Designing a minibinder for an Aeromonas DUF6630 family protein

The target is a DUF6630 family protein from Aeromonas, or possibly one domain of it: MVYVERRRKKWLLSILLSPLPEEIRAGRLNALMNTHAGELQGGIVSALVEFNSDEHWMCLNIDWRDVEEVELQGNALADIHGIKEHFICSEPGEDTSVWHMLVRYDLWLQARGYEVVLWDIDADQYTGFICRTDVLDKLLNEGRKLGLAMVKLDHVNEQ

The starting binder is a 64-residue miniprotein: MRYRDRLSPTEFEEFKDRITEELYIAYKRFRLALKLKLSGEIIEEARRTFKKTFKIWVEAVFGR

Predicted structure:
């Protein structure tokens, strides 16, 4: 069933690589189509990280200590996805964690038809992206079939 | 050729912890250089270090 799986992979990559500039995106997508399943997740993240700028990422990558980065990186991603408003975090109390801020950011996104998705990794970083709500369930399901470890942000239990 | 394949499990976890801390420091230095509008030479050095460290971190954490 190679044809169906290649269509699934191509669709999934078109979603995950959407932050990349159009002139770069097709080349990176084609390279990843030739990447076997065991290397696909790292390849996707590498493609996004390799193209970054001073003020924003093509993905979220927030150290657990960096509360201020939720607004900075979150708004850079919002801009890339065409969300015309910015998330504004009123200065939090001393006990506000990156997780608390990510939950607030995720709620702000959900009101605008987007959600936070995290790469489920064993590291002290929140690494992820944002995705339209109307494609998210399909993205997670198809990603799982390709061995990608993607999860929604947990609003009840801190990770 | 992956870090996970060339190191013992204990060595790999220590390496991953070290590169994660190096990434944090490199990122904070880069962001500070931008915020303070330091010289272009200082900003570019901080950028290079950050990007290099980030690529290593991705390979360690997501690599096979």
């Amino acid at each position: 069933m190679v044809y169906v799986e290649r269509r699934r992979k191509k669709w999934l990559l078109s979603i995950l690589l959407s932050p990349l500039p159009e002139e770069i995106r097709a080349g990176r997508l084609n390279a990843l189509m030739n990447t076997h399943a065991g290397e696909l997740q790292g390849g996707i993240v590498s493609a996004l990280v390799e193209f970054n700028s001073d003020e924003h990422w093509m993905c979220l990558n927030i150290d657990w200590r960096d509360v201020e980065e939720v607004e900075l990186q979150g708004n850079a991603l919002a801009d890339i996805h065409g969300i015309k408003e910015h998330f504004i975090c009123s200065e939090p109390g001393e006990d506000t964690s990156v997780w608390h801020m990510l939950v607030r950011y995720d709620l702000w996104l959900q009101a605008r038809g987007y959600e936070v998705v995290l790469w489920d990794i064993d590291a002290d970083q929140y690494t992820g992206f944002i995705c339209r709500t109307d494609v998210l369930d399909k993205l997670l399901n198809e990603g799982r079939k390709l061995g990608l470890a993607m999860v929604k942000l947990d609003h009840v239990n801190e990770q | 050729m992956r870090y996970r394949d060339r190191l013992s499990p204990t060595e790999f976890e220590e390496f991953k912890d070290r590169i994660t801390e190096e990434l944090y420091i490199a990122y904070k230095r880069f962001r500070l250089a931008l915020k303070l509008k330091l010289s272009g030479e200082i900003i570019e050095e901080a950028r290079r270090t950050f990007k290099k460290t980030f690529k290593i971190w991705v390979e360690a954490v997501f690599g096979r």

All structures and binding outcomes here are computational predictions, and none has been measured.

Trial 1 makes the edit Y27I in the binder's first helix, and predicted affinity is essentially unchanged. The tyrosine rests against target W57 and E69 and hydrogen-bonds to E69, whereas isoleucine only grazes N61 and E69. Binder R31 gains a salt bridge to E69 and a contact with target L72, which may offset the loss. The starting sequence remains the working design.

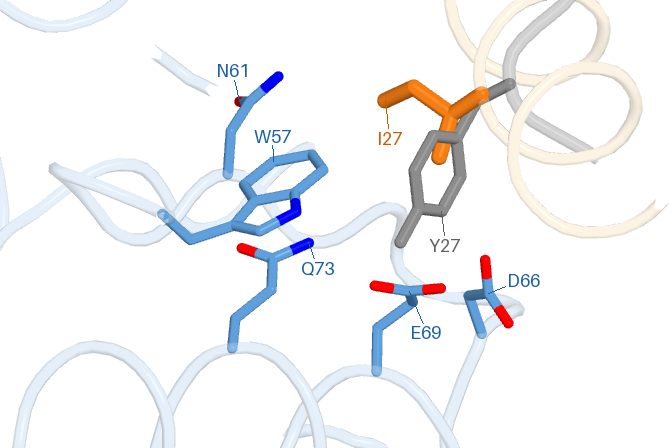
Y27I near target W57, N61 and E69, with the old side chain in gray, the new one in orange and target residues in blue. Throughout, dashed lines are the polar contacts of just the one model drawn; only those that persist from model to model count as bonds in the text.

Trial 2 tries E13Y, also in the first helix, with no appreciable effect on predicted binding. The edit removes a negative charge close to target D122, but the tyrosine hardly reaches that residue. The repulsion probably costs little, and E13 stays.

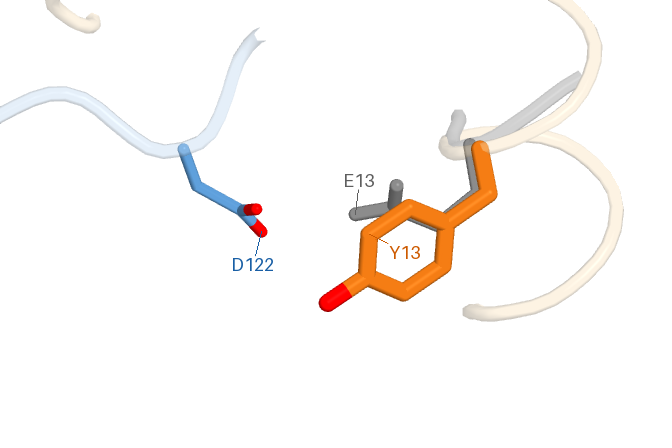
E13Y beside target D122.

In trial 3, Y27K raises predicted affinity. Lysine still lies against target W57 and E69, but trades the hydrogen bond to E69 for one to the backbone of N61. Binder R31 again pairs with E69, though that bridge also formed with isoleucine and brought no net gain. The advantage may come from a flexible, positive side chain that reaches the backbone beside an acidic patch. Y27K enters the working design.

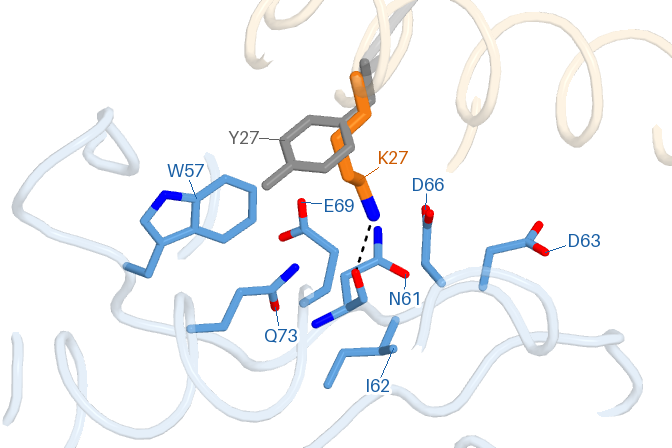
Y27K among target W57, N61, D66 and E69.

Trial 4 combines E21D, Y24M, F50Y and F62L, and predicted affinity falls sharply. In the working design, E21 forms a salt bridge with target R65, and Y24 lies across D63, R65 and D66. On the binder's second helix, F50 meets target W57, while F62 covers a largely nonpolar patch including V45, W119 and I121. The variant has no reliable docked structure, so its contacts cannot show which edit is responsible. All four are dropped.

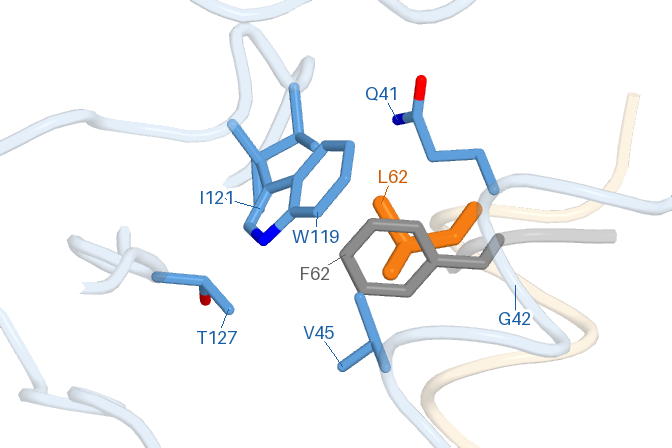
F62L with target V45, W119, I121 and their neighbors.

Trial 5 brings together R31H, F50Y and W57S, which are predicted to impair binding severely. Again the model cannot place the binder with confidence. Histidine is shorter than R31 and mostly uncharged, a poor substitute in a salt bridge with target E69, and serine lacks the ring that binder W57 lays on target I121 and Q125. Either loss could matter, but no edit is isolated, and none is kept.

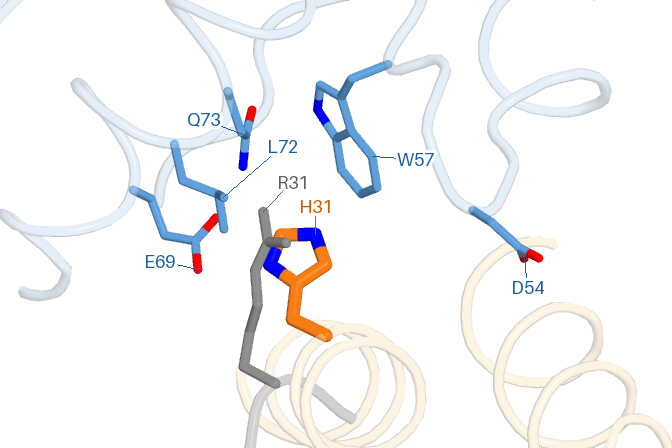
R31H near target W57, E69 and L72.

With K16M, L23I, R31Q and F50L in trial 6, predicted affinity drops steeply. M16 loses the lysine's bonds to target D122, and L50 loses steady contact with target W57. Q31 reduces the salt bridge with E69 to a hydrogen bond and leaves target W57 and L72, while I23, like the leucine, only skims the surface. The accumulated losses plausibly explain the fall, and the set is discarded.

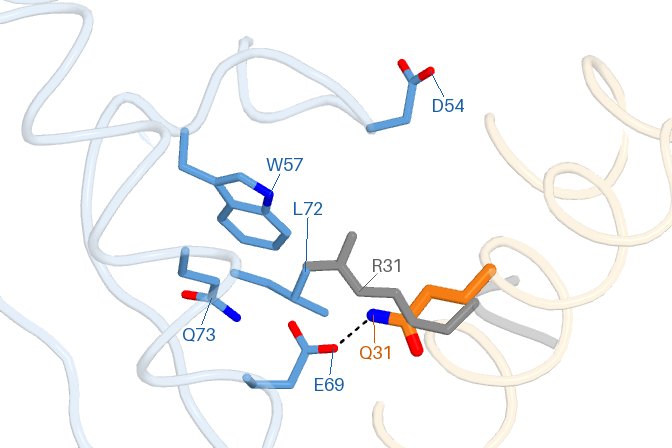
R31Q with target W57, E69 and L72.

Trial 7 tests L23Y alone, and it is predicted to impair binding greatly. The leucine only brushes target N61 and Q125, whereas tyrosine hydrogen-bonds to the first and presses on the second. However, binder T20 loses its contact with Q125, and binder K27 loses its contact with E69. The ring may be crowding these neighbors, though the contacts hardly account for so large a fall. L23 stays.

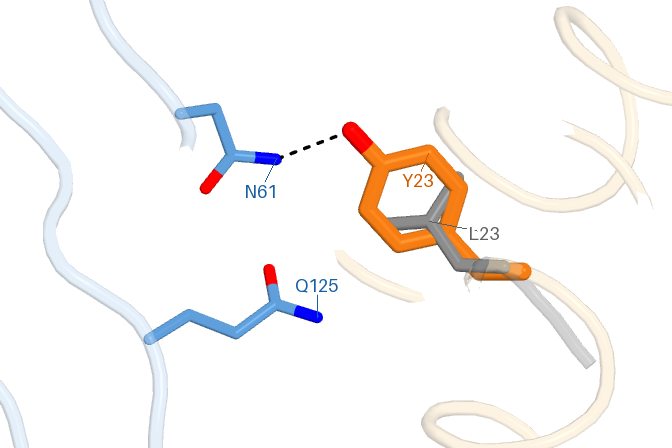
L23Y beside target N61 and Q125.

Trial 8 introduces Y24R, K27Q, W57Y and F62L, and predicted affinity falls a long way. R24 forms salt bridges with target D63 and D66 but sits near the positive R65, and Q27 hydrogen-bonds to N61 while leaving E69. Binder Y57 gains a hydrogen bond to target T127 but loses I121, and L62 keeps only V45 and I121 of the phenylalanine's patch. The new polar bonds may not repay the lost aromatic coverage. The working design is unchanged.

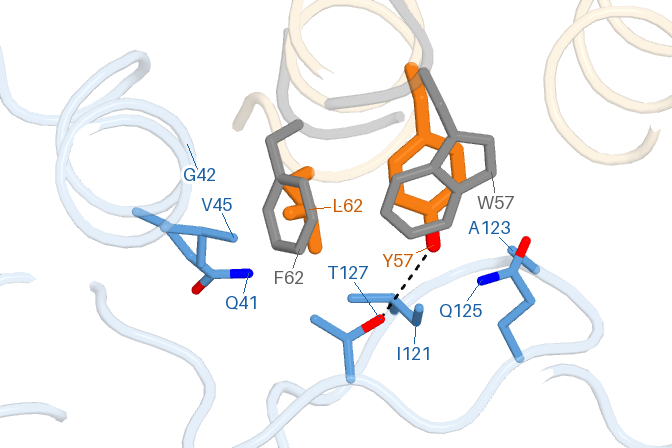
F62L and W57Y near target V45, I121, Q125 and T127.

The edits of trial 9, K27L, R31H and F54Y, lower predicted affinity. L27 still touches target W57 and E69 but cannot hydrogen-bond to the N61 backbone. H31 offers E69 only a hydrogen bond and no longer reaches target W57 or L72. Binder Y54 keeps the contacts with V49 and N61 and adds a hydrogen bond to N61. The losses on the first helix seem to outweigh that addition, and none of the edits is kept.

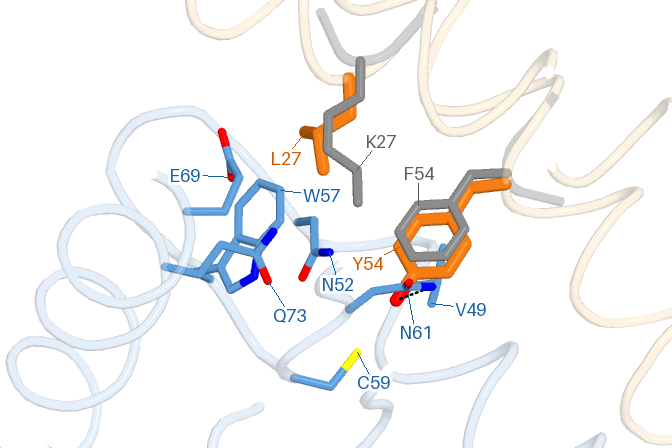
K27L and F54Y with target V49, W57, N61 and E69.

Trial 10 makes F12L, T20S and R64L, which together are predicted to improve binding. Binder position 12 has no lasting target contact with either residue. S20 hydrogen-bonds to target Q125, where threonine merely rested against it. In the binder's terminal loop, L64 settles on target G42, which R64 did not steadily touch, and a glycine leaves room for such a nonpolar group. Binder W57 also gains a hydrogen bond to Q125 and a contact with T127. Binder K16 lets go of target D122, so that pairing looks dispensable. All three edits join the working design and share the credit.

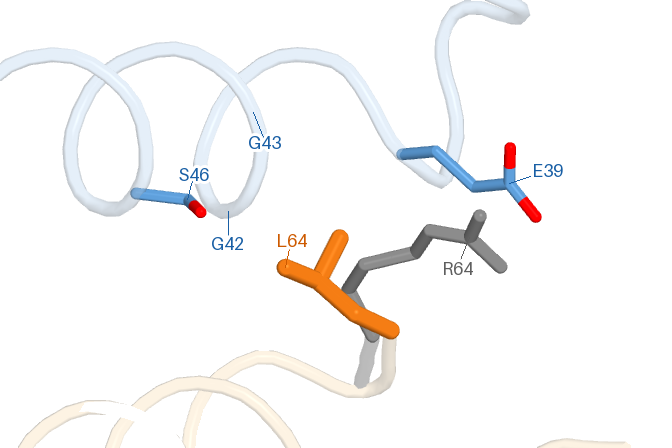
R64L near target E39, G42, G43 and S46.

In trial 11, K55I on the binder's second helix leaves predicted affinity about where it was. Isoleucine touches target V49, while lysine had no steady partner. The pairing is chemically sensible but apparently too minor to count alone, and K55 stays.

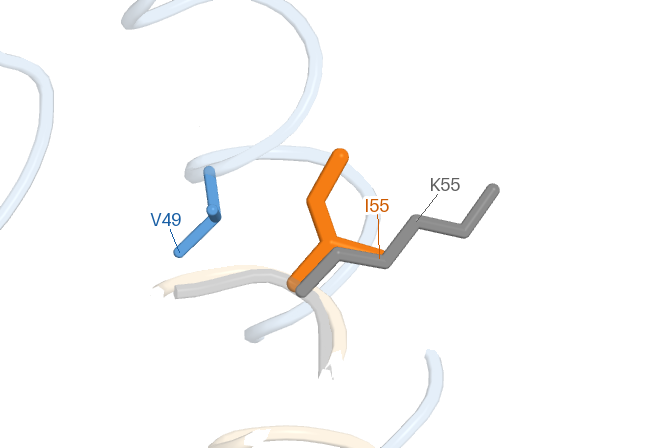
K55I beside target V49.

Trial 12 combines S20A, Y24R, F50Y and L64R, and predicted affinity declines. A20 cannot hydrogen-bond to target Q125, and R64 gives up G42, undoing contacts gained in trial 10. R24 again bridges to target D63 and D66 while bringing its charge near R65. Y50 keeps target W57 and adds V49, so the other edits look likelier causes, though none is isolated. The set is dropped.

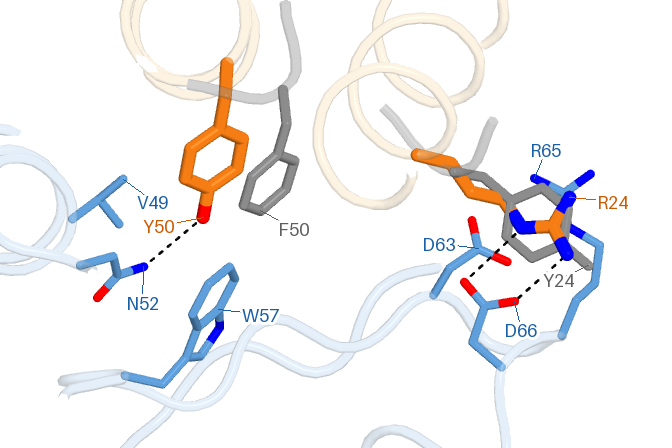
Y24R and F50Y with target V49, W57, D63, R65 and D66.

Trial 13 returns to L23Y, now with S20 nearby, and the edit is predicted to impair binding. Tyrosine again hydrogen-bonds to target N61 and reaches Q125. Meanwhile binder K27 loses a hydrogen bond to N61, and binder W57 loses its bond to Q125 and its contact with T127. K27 is disturbed in both trials of this edit, suggesting that Y23 and K27 compete for the space around N61. The leucine is retained.

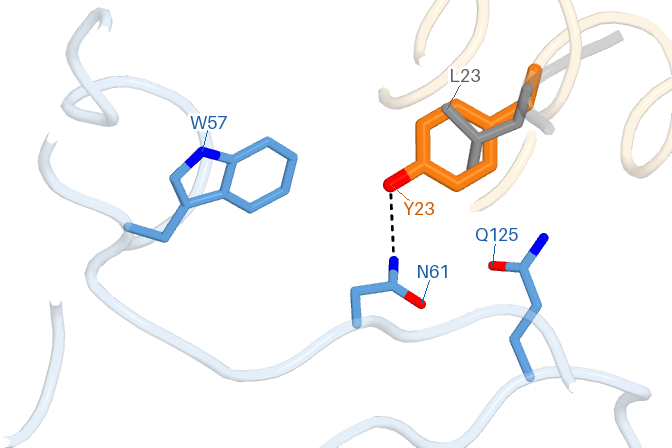
L23Y among target W57, N61 and Q125.

Under R31Y in trial 14, predicted affinity falls. Tyrosine lies against target W57, E69 and L72 and hydrogen-bonds to that tryptophan, but the salt bridge to E69 is gone. Binder K27 also loses a hydrogen bond to N61 and its contact with E69. A neutral ring seems a poor exchange for a long, positive side chain here, consistent with the variants carrying histidine or glutamine. R31 stays.

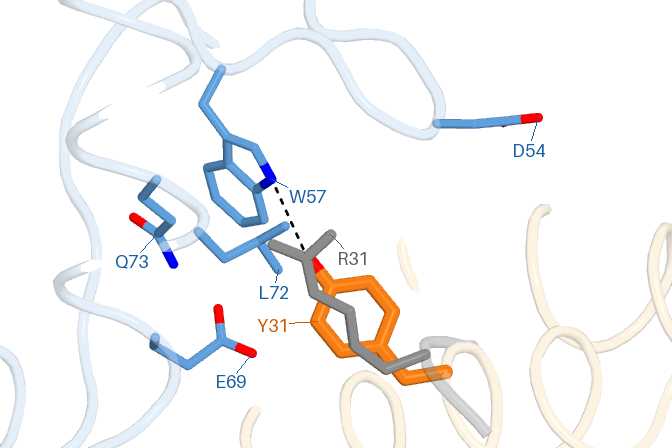
R31Y near target W57, E69 and L72.

Trial 15 applies L23Y, K27A, F50Y and K55I, and predicted affinity rises. A27 gives up the lysine's bonds to target N61, and Y23 now hydrogen-bonds to both the side chain and backbone of N61, as well as to target W57. Y50 also hydrogen-bonds to that tryptophan and rests on target F51, while I55 meets V49. Binder F30, R31 and L34 all gain contact with target E55. Shrinking residue 27 plausibly gives Y23 the room it lacked, although the other edits may contribute. All four pass into the working design.

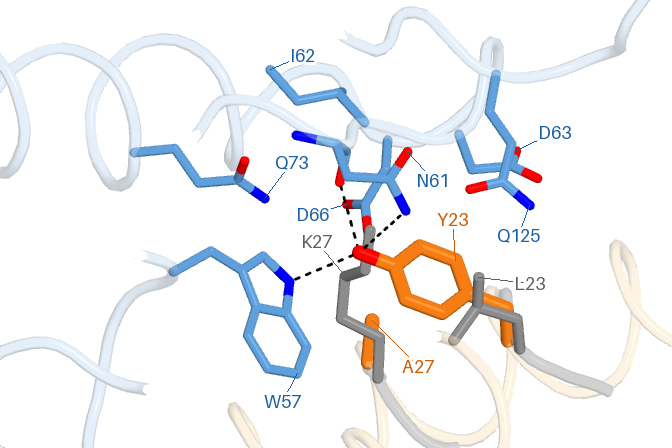
L23Y and K27A with target W57, N61, D66 and Q125.

Trial 16 makes F30Q in the first helix, and predicted affinity falls sharply. The phenylalanine lies against target E55, whereas glutamine only grazes target D54. Binder Y23 loses its hydrogen bond to target W57, R31 its bond to the E55 backbone, and R47 its contact with target F51. New bonds from binder K51 to the target backbone do not make up for this. The ring may brace the binder against this target loop, and F30 is kept.

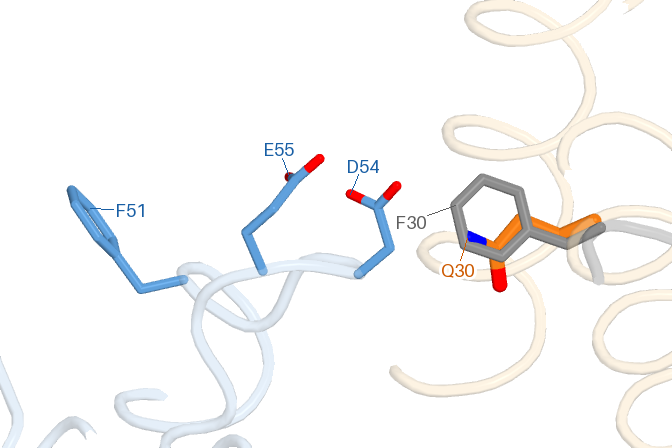
F30Q near target F51, D54 and E55.

The best design overall is that of trial 15, which differs from the start by F12L, T20S, L23Y, Y27A, F50Y, K55I and R64L. Its interface is modelled with confidence, and its predicted affinity is far above that of the starting binder.

Its sequence is: MRYRDRLSPTELEEFKDRISEEYYIAAKRFRLALKLKLSGEIIEEARRTYKKTFIIWVEAVFGL

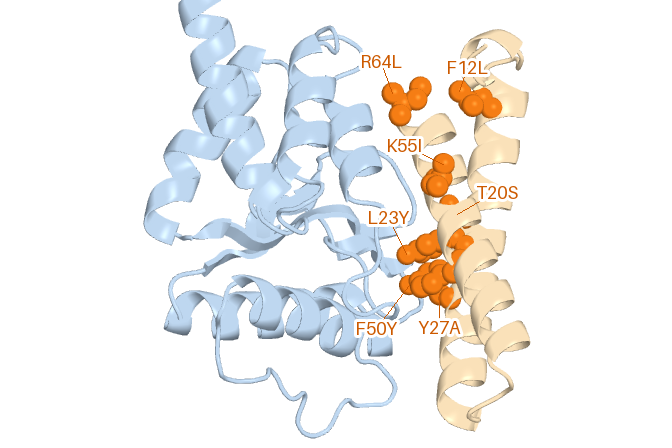
The whole final complex, with the target pale blue, the binder pale orange and side chains that differ from the start as orange spheres.

Against this target, the predictions favor a broad aromatic face on the binder's second helix. F54 sits on target V45, V49, W57, C59 and N61, binder W57 covers I121, A123, Q125 and T127, and F62 covers Q41, G42, V45 and I121. Every variant altering one of these has lower predicted affinity, although each carries other edits too. Leucine at binder position 64 and serine at 20 are favored as part of a set.

Around target W57 and N61, the predictions favor well-placed hydrogen bonds, either from binder K27 or, in the best design, from Y23 and Y50 with alanine at 27. The target's acidic surface suits positive side chains, with binder R31 on E69 and K28 on D66 and E68, while target R65 pairs with binder E21 beside the ring of Y24. Single edits give the clearest support for arginine at binder position 31 and phenylalanine at 30.

The predictions argue against a neutral residue at binder position 31, a polar amide at 30, tyrosine at 23 alongside lysine at 27 and, less certainly, arginine at 24 or smaller side chains at 57 and 62. They also caution against adding a hydrogen bond that costs neighboring residues their own contacts.